Comparing antibody variants against an ArsR family regulator

The target is an ArsR family transcriptional regulator: MSSAVRRALLEDRRWFVLDAIAQMADRRLNADIILMILRNMGRPAGVDDIREDLEHLEREGCVTLERMNVSPGRSLWVATLTAEGLQVRDNTREVPGVALRRPL

The starting binder is an antibody Fv: VH: EVQLVQSGAEVKKPGESLKISCKGSGYIFTNGVIGWVRQMPGKGLEWMGMIIVLLSFTRYSPSFQGQVTISADKSITTAYLQWSSLKASDTAMYYCARLFDAFTDDPDMPWGQGTLVTVSS VL: DIVMTQTPLSSPVTLGQPASISCRSSQSLLDSDGDNELSWLQQRPGQPPRLLIYKGSNRLSGVPDRFSGSGAGTDFTLKISRVEAEDVGVYYCMQSDWLPLTFGGGTKVEIK

Backbone model:
Amino acid sequence: MSSAVRRALLEDRRWFVLDAIAQMADRRLNADIILMILRNMGRPAGVDDIREDLEHLEREGCVTLERMNVSPGRSLWVATLTAEGLQVRDNTREVPGVALRRPL
Amino acid sequence: EVQLVQSGAEVKKPGESLKISCKGSGYIFTNGVIGWVRQMPGKGLEWMGMIIVLLSFTRYSPSFQGQVTISADKSITTAYLQWSSLKASDTAMYYCARLFDAFTDDPDMPWGQGTLVTVSS
Amino acid sequence: DIVMTQTPLSSPVTLGQPASISCRSSQSLLDSDGDNELSWLQQRPGQPPRLLIYKGSNRLSGVPDRFSGSGAGTDFTLKISRVEAEDVGVYYCMQSDWLPLTFGGGTKVEIK
């Protein structure tokens, strides 16, 4: 798989990460549920992929992240969508590393 | 035996619509990244855009964004390139190719035979 | 956009002699995995292109071993060690590191 295709797939997945969070009433969702949603759409992903996506989205101002240690060796990541992140999901704002898609 | 078979040559007038097809066989169609490539008479190759078939995800070259539509129908393993209004400058050979496999390391790159589109008054 | 520059534009070659084609990119094609995202295509007269070399130097199965690719980063070379009549055609490099995908302008190999 070429780098160009890998980047396109990653950008598309990141848009769906935003979309998953945006569908919540409080626009807040943990990474494990995000992963489950993406897998139910037939997208291959692991938890490390989702965490990497969320860190990129945080750097771009699209989400804020809470990282909580729930037990030894286990952490819970909870993402909250920002106003900028909603604009990116709605295709009214563009950021690096996230695809331009219409909401489903 | 991987094959991409394109629809036949077209002779059209400016302003007419056109949809050309690229039927794949011999591989898992939904794994394919299908690209469309233009070759104007006597010229080189130009990437027009691609579709990641499983995801129905398209990307276009900036030169072709808004000029064409790329799509696919998974049920008949066929990708499409279409124009809503052809111009004389659209006269060219159009190739489809499975440029990449999106999910494996298969390096093969099967190409269609080409579809000649002639647009003239 | 990554600009791909091929030289020469035309390479007339005596049968059995070598040919060498250069491709230079406007930026490095080396990806984070250490792979050069550069392919070489051959287009024989009246035929669609076909892949010869992928990731800079890997020959596709079924491609004769007289074809070899070398180089890295921004500078790539396709060599044909002994040109045969069936090698006549136009050769293109293609980069797949960044979208839009871009091709070199082509090099015509012909028998003189």

The site centers on the target's N-terminus and the helix that follows it. The light chain meets target Ser2, Ser3, Ala4, Arg6 and Arg7, largely through polar contacts, while the heavy chain covers Val5, Ala8, Leu9 and Asp12 and reaches Arg43 in a loop. Residues are numbered sequentially along each chain, without an antibody numbering scheme.

All structures and binding changes here are computed rather than measured. Each variant is compared with its parent, the best design so far, and its swaps carry forward only where stated.

Would heavy-chain F57A/F100P hurt the binder's grip on the target? Prediction: no, binding should hold steady. Ala57 keeps the old ring's contact with target Asp12 but loses Ala8, and Pro100 only grazes target Ser2 and Val5, where Phe100 packs. Heavy-chain Val33 also loses Val5. New contacts may compensate, including heavy-chain Ile52 on target Ala8 and heavy-chain Ala102 on target Met1.

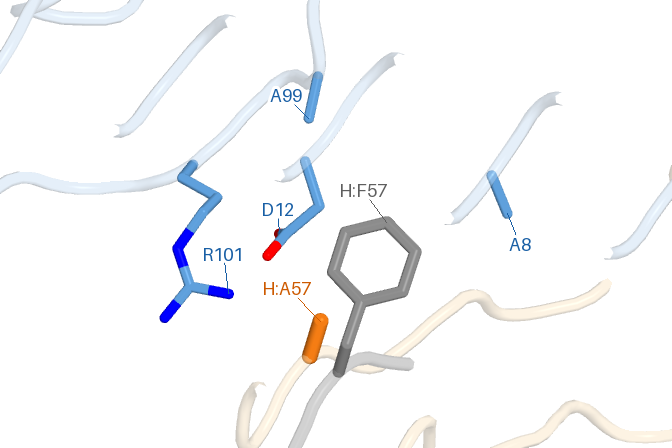
Heavy-chain F57A, with the old side chain in gray, the new one in orange, and target Ala8, Asp12, Ala99 and Arg101 in blue. Dashes in these pictures mark polar contacts in a single prediction; the text counts only contacts that most of the models share.

Is heavy-chain R59Y worth pursuing for binding? Prediction: not for binding, which is about unchanged. Arg59 in CDR-H2 forms a salt bridge with target Glu11, whereas tyrosine finds no lasting partner. That suggests the bridge contributes little.

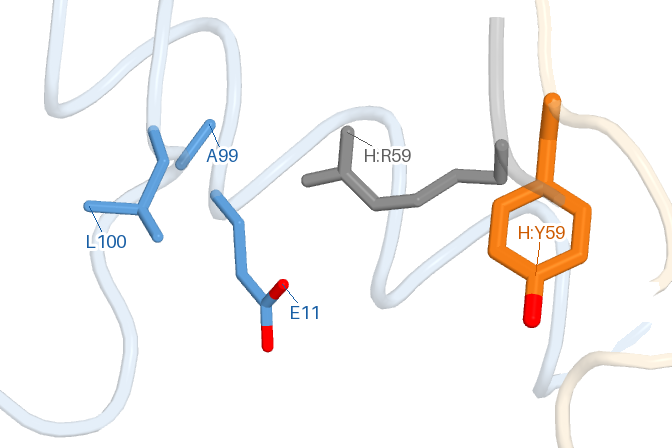
Heavy-chain R59Y with target Glu11, Ala99 and Leu100.

Would heavy-chain A102V with light-chain D97G bind more weakly than the parent, or more strongly? Prediction: more weakly, most likely. In the parent, Ala102 only brushes target Met1 and Leu9, but Asp97 in CDR-L3 hydrogen-bonds to target Ser3, Ala4 and Arg7 and pairs with Arg7's charge. Glycine removes the acid and loosens the backbone, a plausible cost, though the variant has no reliable structure and neither swap is tested alone.

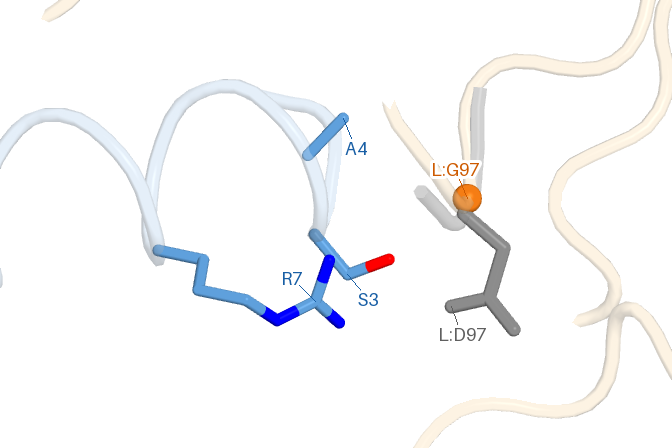
Light-chain D97G with target Ser3, Ala4 and Arg7.

Does heavy-chain M50Y with light-chain D97F strengthen or weaken the complex? Prediction: it weakens it greatly. Phenylalanine cannot replace Asp97's salt bridge to target Arg7, and tyrosine adds bulk where Met50 just reaches target Ala8. Lost charge, crowding or both could be responsible, but the modelled complex is too uncertain to say.

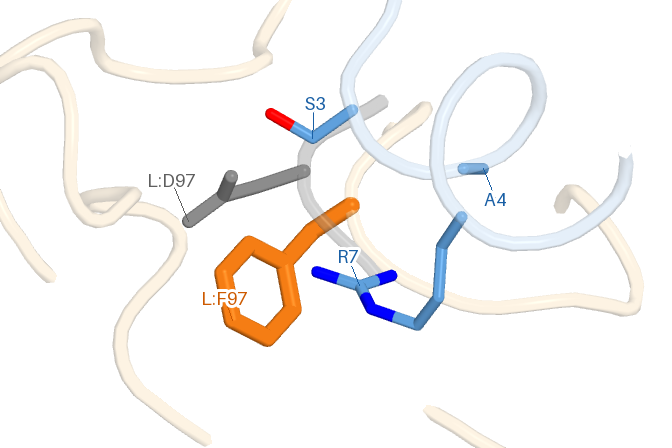
Light-chain D97F with target Ser3, Ala4 and Arg7.

If you tried heavy-chain L54E/R59N, what would you anticipate for binding? Prediction: a decline. Leu54 has no stable target contact, and neutral asparagine cannot keep Arg59's salt bridge to target Glu11. Since R59Y loses that bridge harmlessly, suspicion falls on the new acid or on asparagine itself, with no dependable structure to settle it.

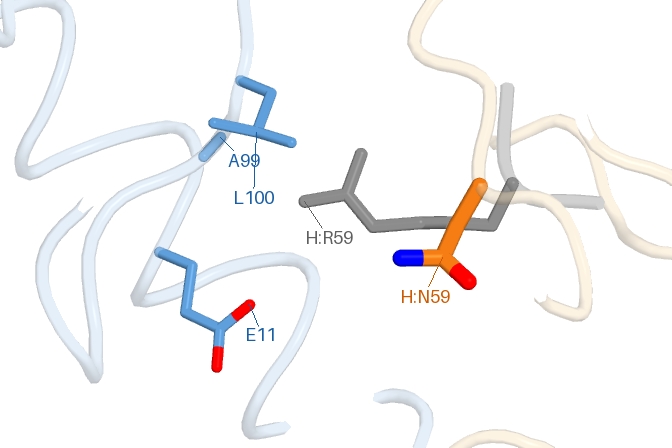
Heavy-chain R59N with target Glu11, Ala99 and Leu100.

Would light-chain W98F hurt the binder's grip? Prediction: no, binding should stay level. Both rings lie against target Arg7, so a smaller aromatic seems sufficient at this CDR-L3 position.

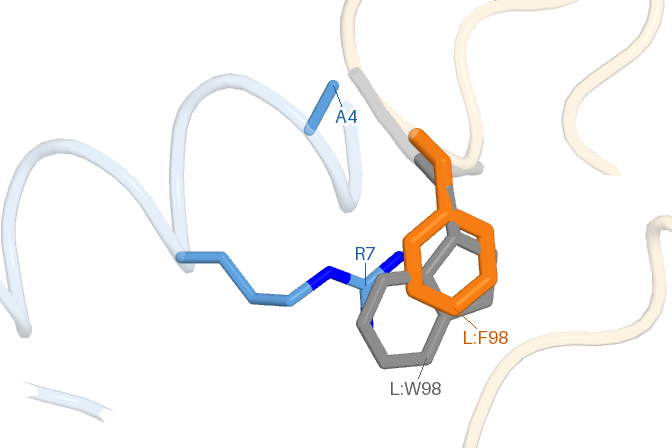
Light-chain W98F with target Ala4 and Arg7.

Is heavy-chain F57Y worth pursuing? Prediction: not for binding, which stays about the same. Tyrosine keeps the packing on target Ala8 and Asp12, adds Ala99 and hydrogen-bonds to Glu11. Meanwhile, light-chain Glu37 loses its hydrogen bond to the backbone of target Ser3, perhaps offsetting the gains.

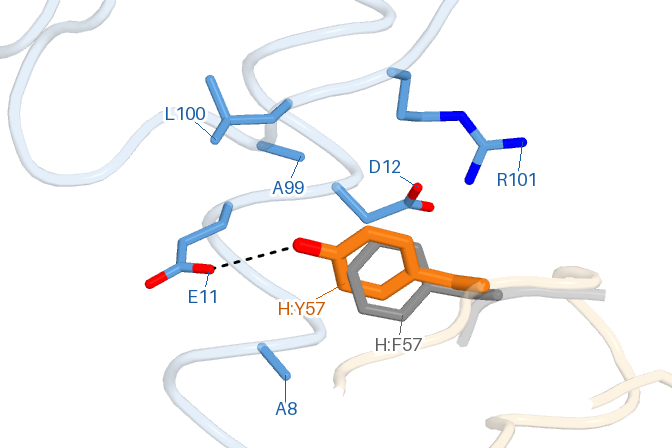
Heavy-chain F57Y with target Ala8, Glu11, Asp12 and Ala99.

Would light-chain D33Y/L99T bind more weakly than the parent, or more strongly? Prediction: more weakly, most likely. Asp33 in CDR-L1 forms a salt bridge with target Arg6, and Leu99 rests on target Ala4. The swaps remove the charge from one and nonpolar surface from the other. Either could matter, and the new residues cannot be placed with confidence.

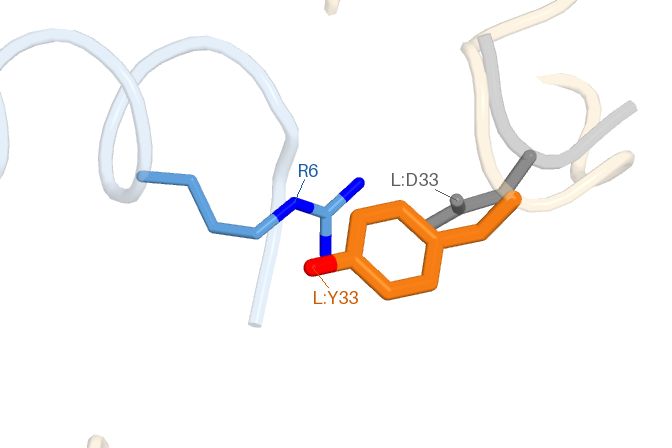
Light-chain D33Y with target Arg6.

Does heavy-chain F100I/A102W strengthen or weaken the complex? Prediction: it does neither. In CDR-H3, Ile100 retains the contacts with target Ser2 and Val5 and adds Met1. Trp102 packs against target Met1 and Pro44, where alanine offers little. More nonpolar contact here is apparently not enough to help.

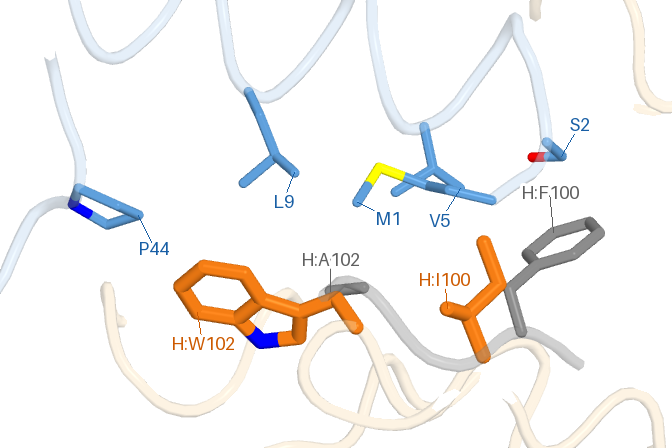
Heavy-chain F100I/A102W with target Met1, Ser2, Val5, Leu9 and Pro44.

If you tried heavy-chain L54P/F100R, what would you expect for binding? Prediction: a decline. Arginine replaces the ring on target Ser2 and Val5 with a positive charge, which the nearby target N-terminus and Arg6 may repel. Proline could also distort CDR-H2, even though Leu54 makes no lasting contact. Without a trustworthy structure, both remain inferences.

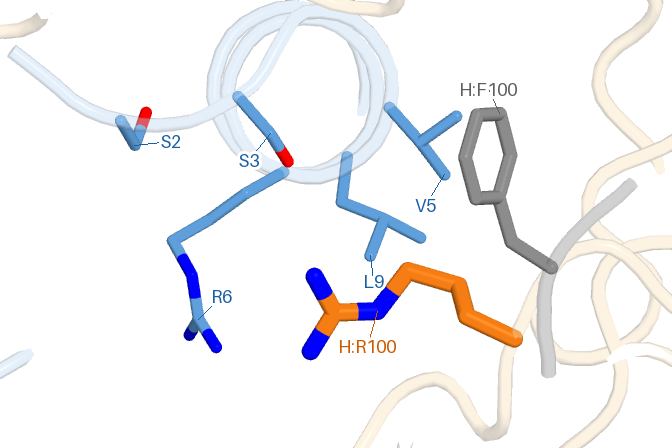
Heavy-chain F100R with target Ser2, Ser3, Val5, Arg6 and Leu9.

Would heavy-chain V33I hurt the binder's grip? Prediction: no, binding should hold steady. Either branched side chain at this CDR-H1 position sits against target Val5. The backbone of light-chain Ser96 gains a hydrogen bond to target Ser2, with no evident benefit.

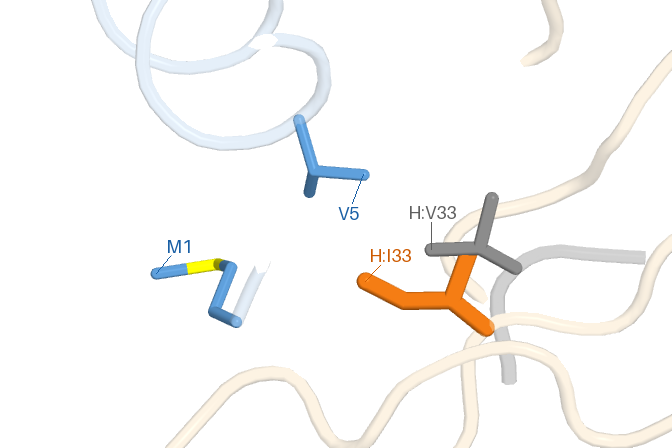
Heavy-chain V33I with target Met1 and Val5.

Is heavy-chain A102L with light-chain W98Y worth pursuing? Prediction: yes, it binds better. Tyr98 preserves the ring packing on target Arg7 and adds a hydrogen bond to it. Leu102 lightly touches target Val5 as well as Met1 and Leu9, and light-chain Ser96 gains a backbone hydrogen bond to target Ser2. The neutral result for W98F makes tyrosine's hydroxyl an appealing explanation, but leucine's share cannot be separated out. Both swaps enter the new parent.

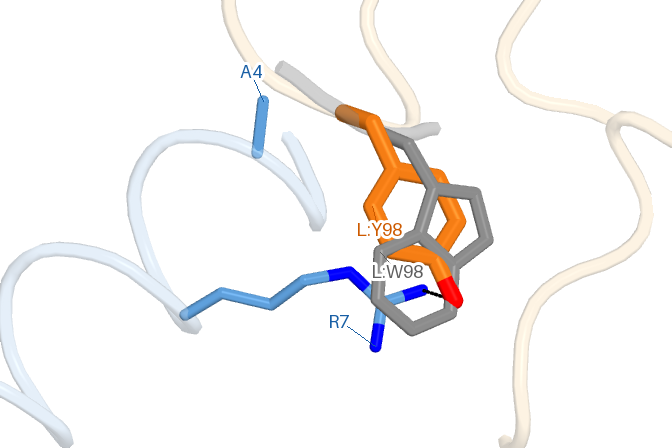
Light-chain W98Y with target Ala4 and Arg7.

Would heavy-chain F57K with light-chain D33Q bind more weakly than this parent, or more strongly? Prediction: more weakly, most likely. Lys57 gains a salt bridge to target Asp12 but gives up Ala8, while Gln33 reduces the salt bridge with target Arg6 to a glancing touch. Heavy-chain Phe103 also loses target Pro44, and light-chain Ser96 its bond to target Ser2. Both variants that replace light-chain Asp33 fare worse, suggesting its charge matters, although each includes another swap.

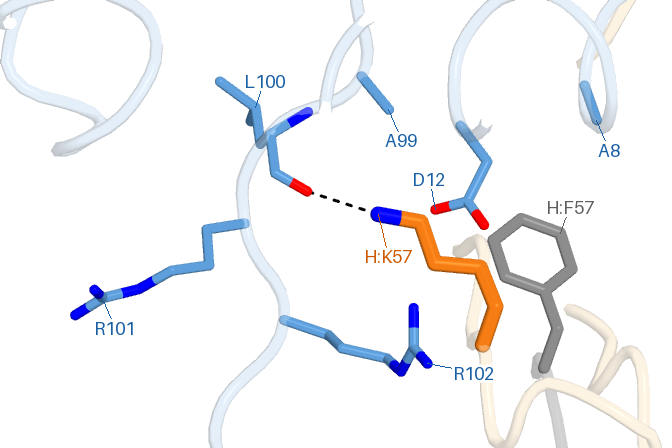
Heavy-chain F57K with target Ala8, Asp12, Ala99 and Arg101.

Does heavy-chain R59K/F100E strengthen or weaken the complex? Prediction: it strengthens it. Lys59 maintains the salt bridge to target Glu11. Glu100 still packs against target Ser2 and Val5, reaches Met1, and hydrogen-bonds to Ser2's backbone and side chain. An acid suits the start of a helix, with its exposed backbone amides and partial positive charge. That may outweigh the hydrogen bonds lost from light-chain Ser96 to target Ser2 and from light-chain Asp97 to target Ser3, though lysine could contribute too. Both swaps carry forward.

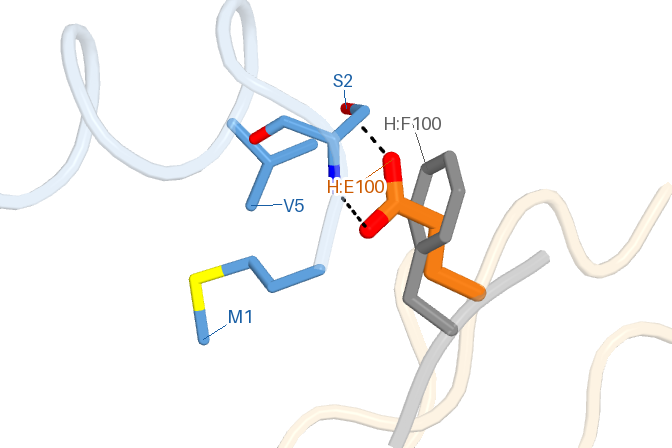
Heavy-chain F100E with target Met1, Ser2 and Val5.

If you tried heavy-chain F57L, what would you anticipate for binding? Prediction: a large improvement. Phe57 in this parent touches target Ala8, Asp12 and Ala99. Leucine keeps only Asp12, and heavy-chain Lys59 loses its bridge to target Glu11, so the contacts do not explain the gain. A medium-sized aliphatic side chain may simply fit more comfortably beside the helix. The swap is kept.

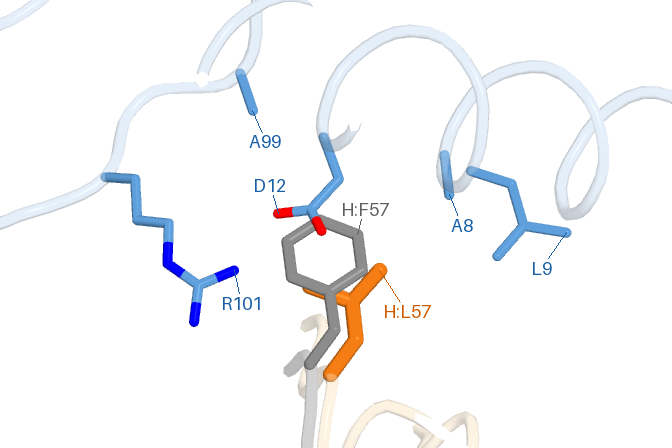
Heavy-chain F57L with target Ala8, Leu9, Asp12, Ala99 and Arg101.

The best design overall combines heavy-chain F57L/R59K/F100E/A102L with light-chain W98Y. Its interface is modelled with confidence, and it is predicted to bind far better than the start.

Its sequence is: VH: EVQLVQSGAEVKKPGESLKISCKGSGYIFTNGVIGWVRQMPGKGLEWMGMIIVLLSLTKYSPSFQGQVTISADKSITTAYLQWSSLKASDTAMYYCARLEDLFTDDPDMPWGQGTLVTVSS VL: DIVMTQTPLSSPVTLGQPASISCRSSQSLLDSDGDNELSWLQQRPGQPPRLLIYKGSNRLSGVPDRFSGSGAGTDFTLKISRVEAEDVGVYYCMQSDYLPLTFGGGTKVEIK

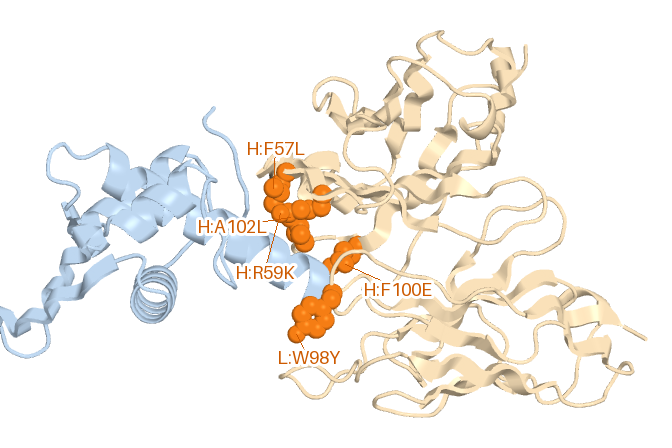
The whole final complex, with the target in pale blue, the binder in pale orange and the side chains that differ from the start as orange spheres.

For this target, the predictions favor acids around the start of the helix: light-chain Asp31 and Glu37 at target Ser3, light-chain Asp33 and Asp97 at target Arg6 and Arg7, and heavy-chain Glu100, introduced together with Lys59, at target Ser2. They also favor an aromatic against target Arg7, with light-chain Tyr98 doing best alongside heavy-chain Leu102, which ends up on target Met1.

Nonpolar side chains cover the rest of the helix face: light-chain Leu99 on target Ala4, heavy-chain Val33 and Met50 on target Val5, and heavy-chain Ile52 on target Leu9. The clearest single preference is heavy-chain Leu57 beside target Asp12, while the salt bridge to target Glu11 looks dispensable. On the evidence of paired swaps, the predictions argue against removing light-chain Asp33 or Asp97, replacing heavy-chain Leu54 with glutamate or proline, or putting a positive charge at heavy-chain position 57 or 100.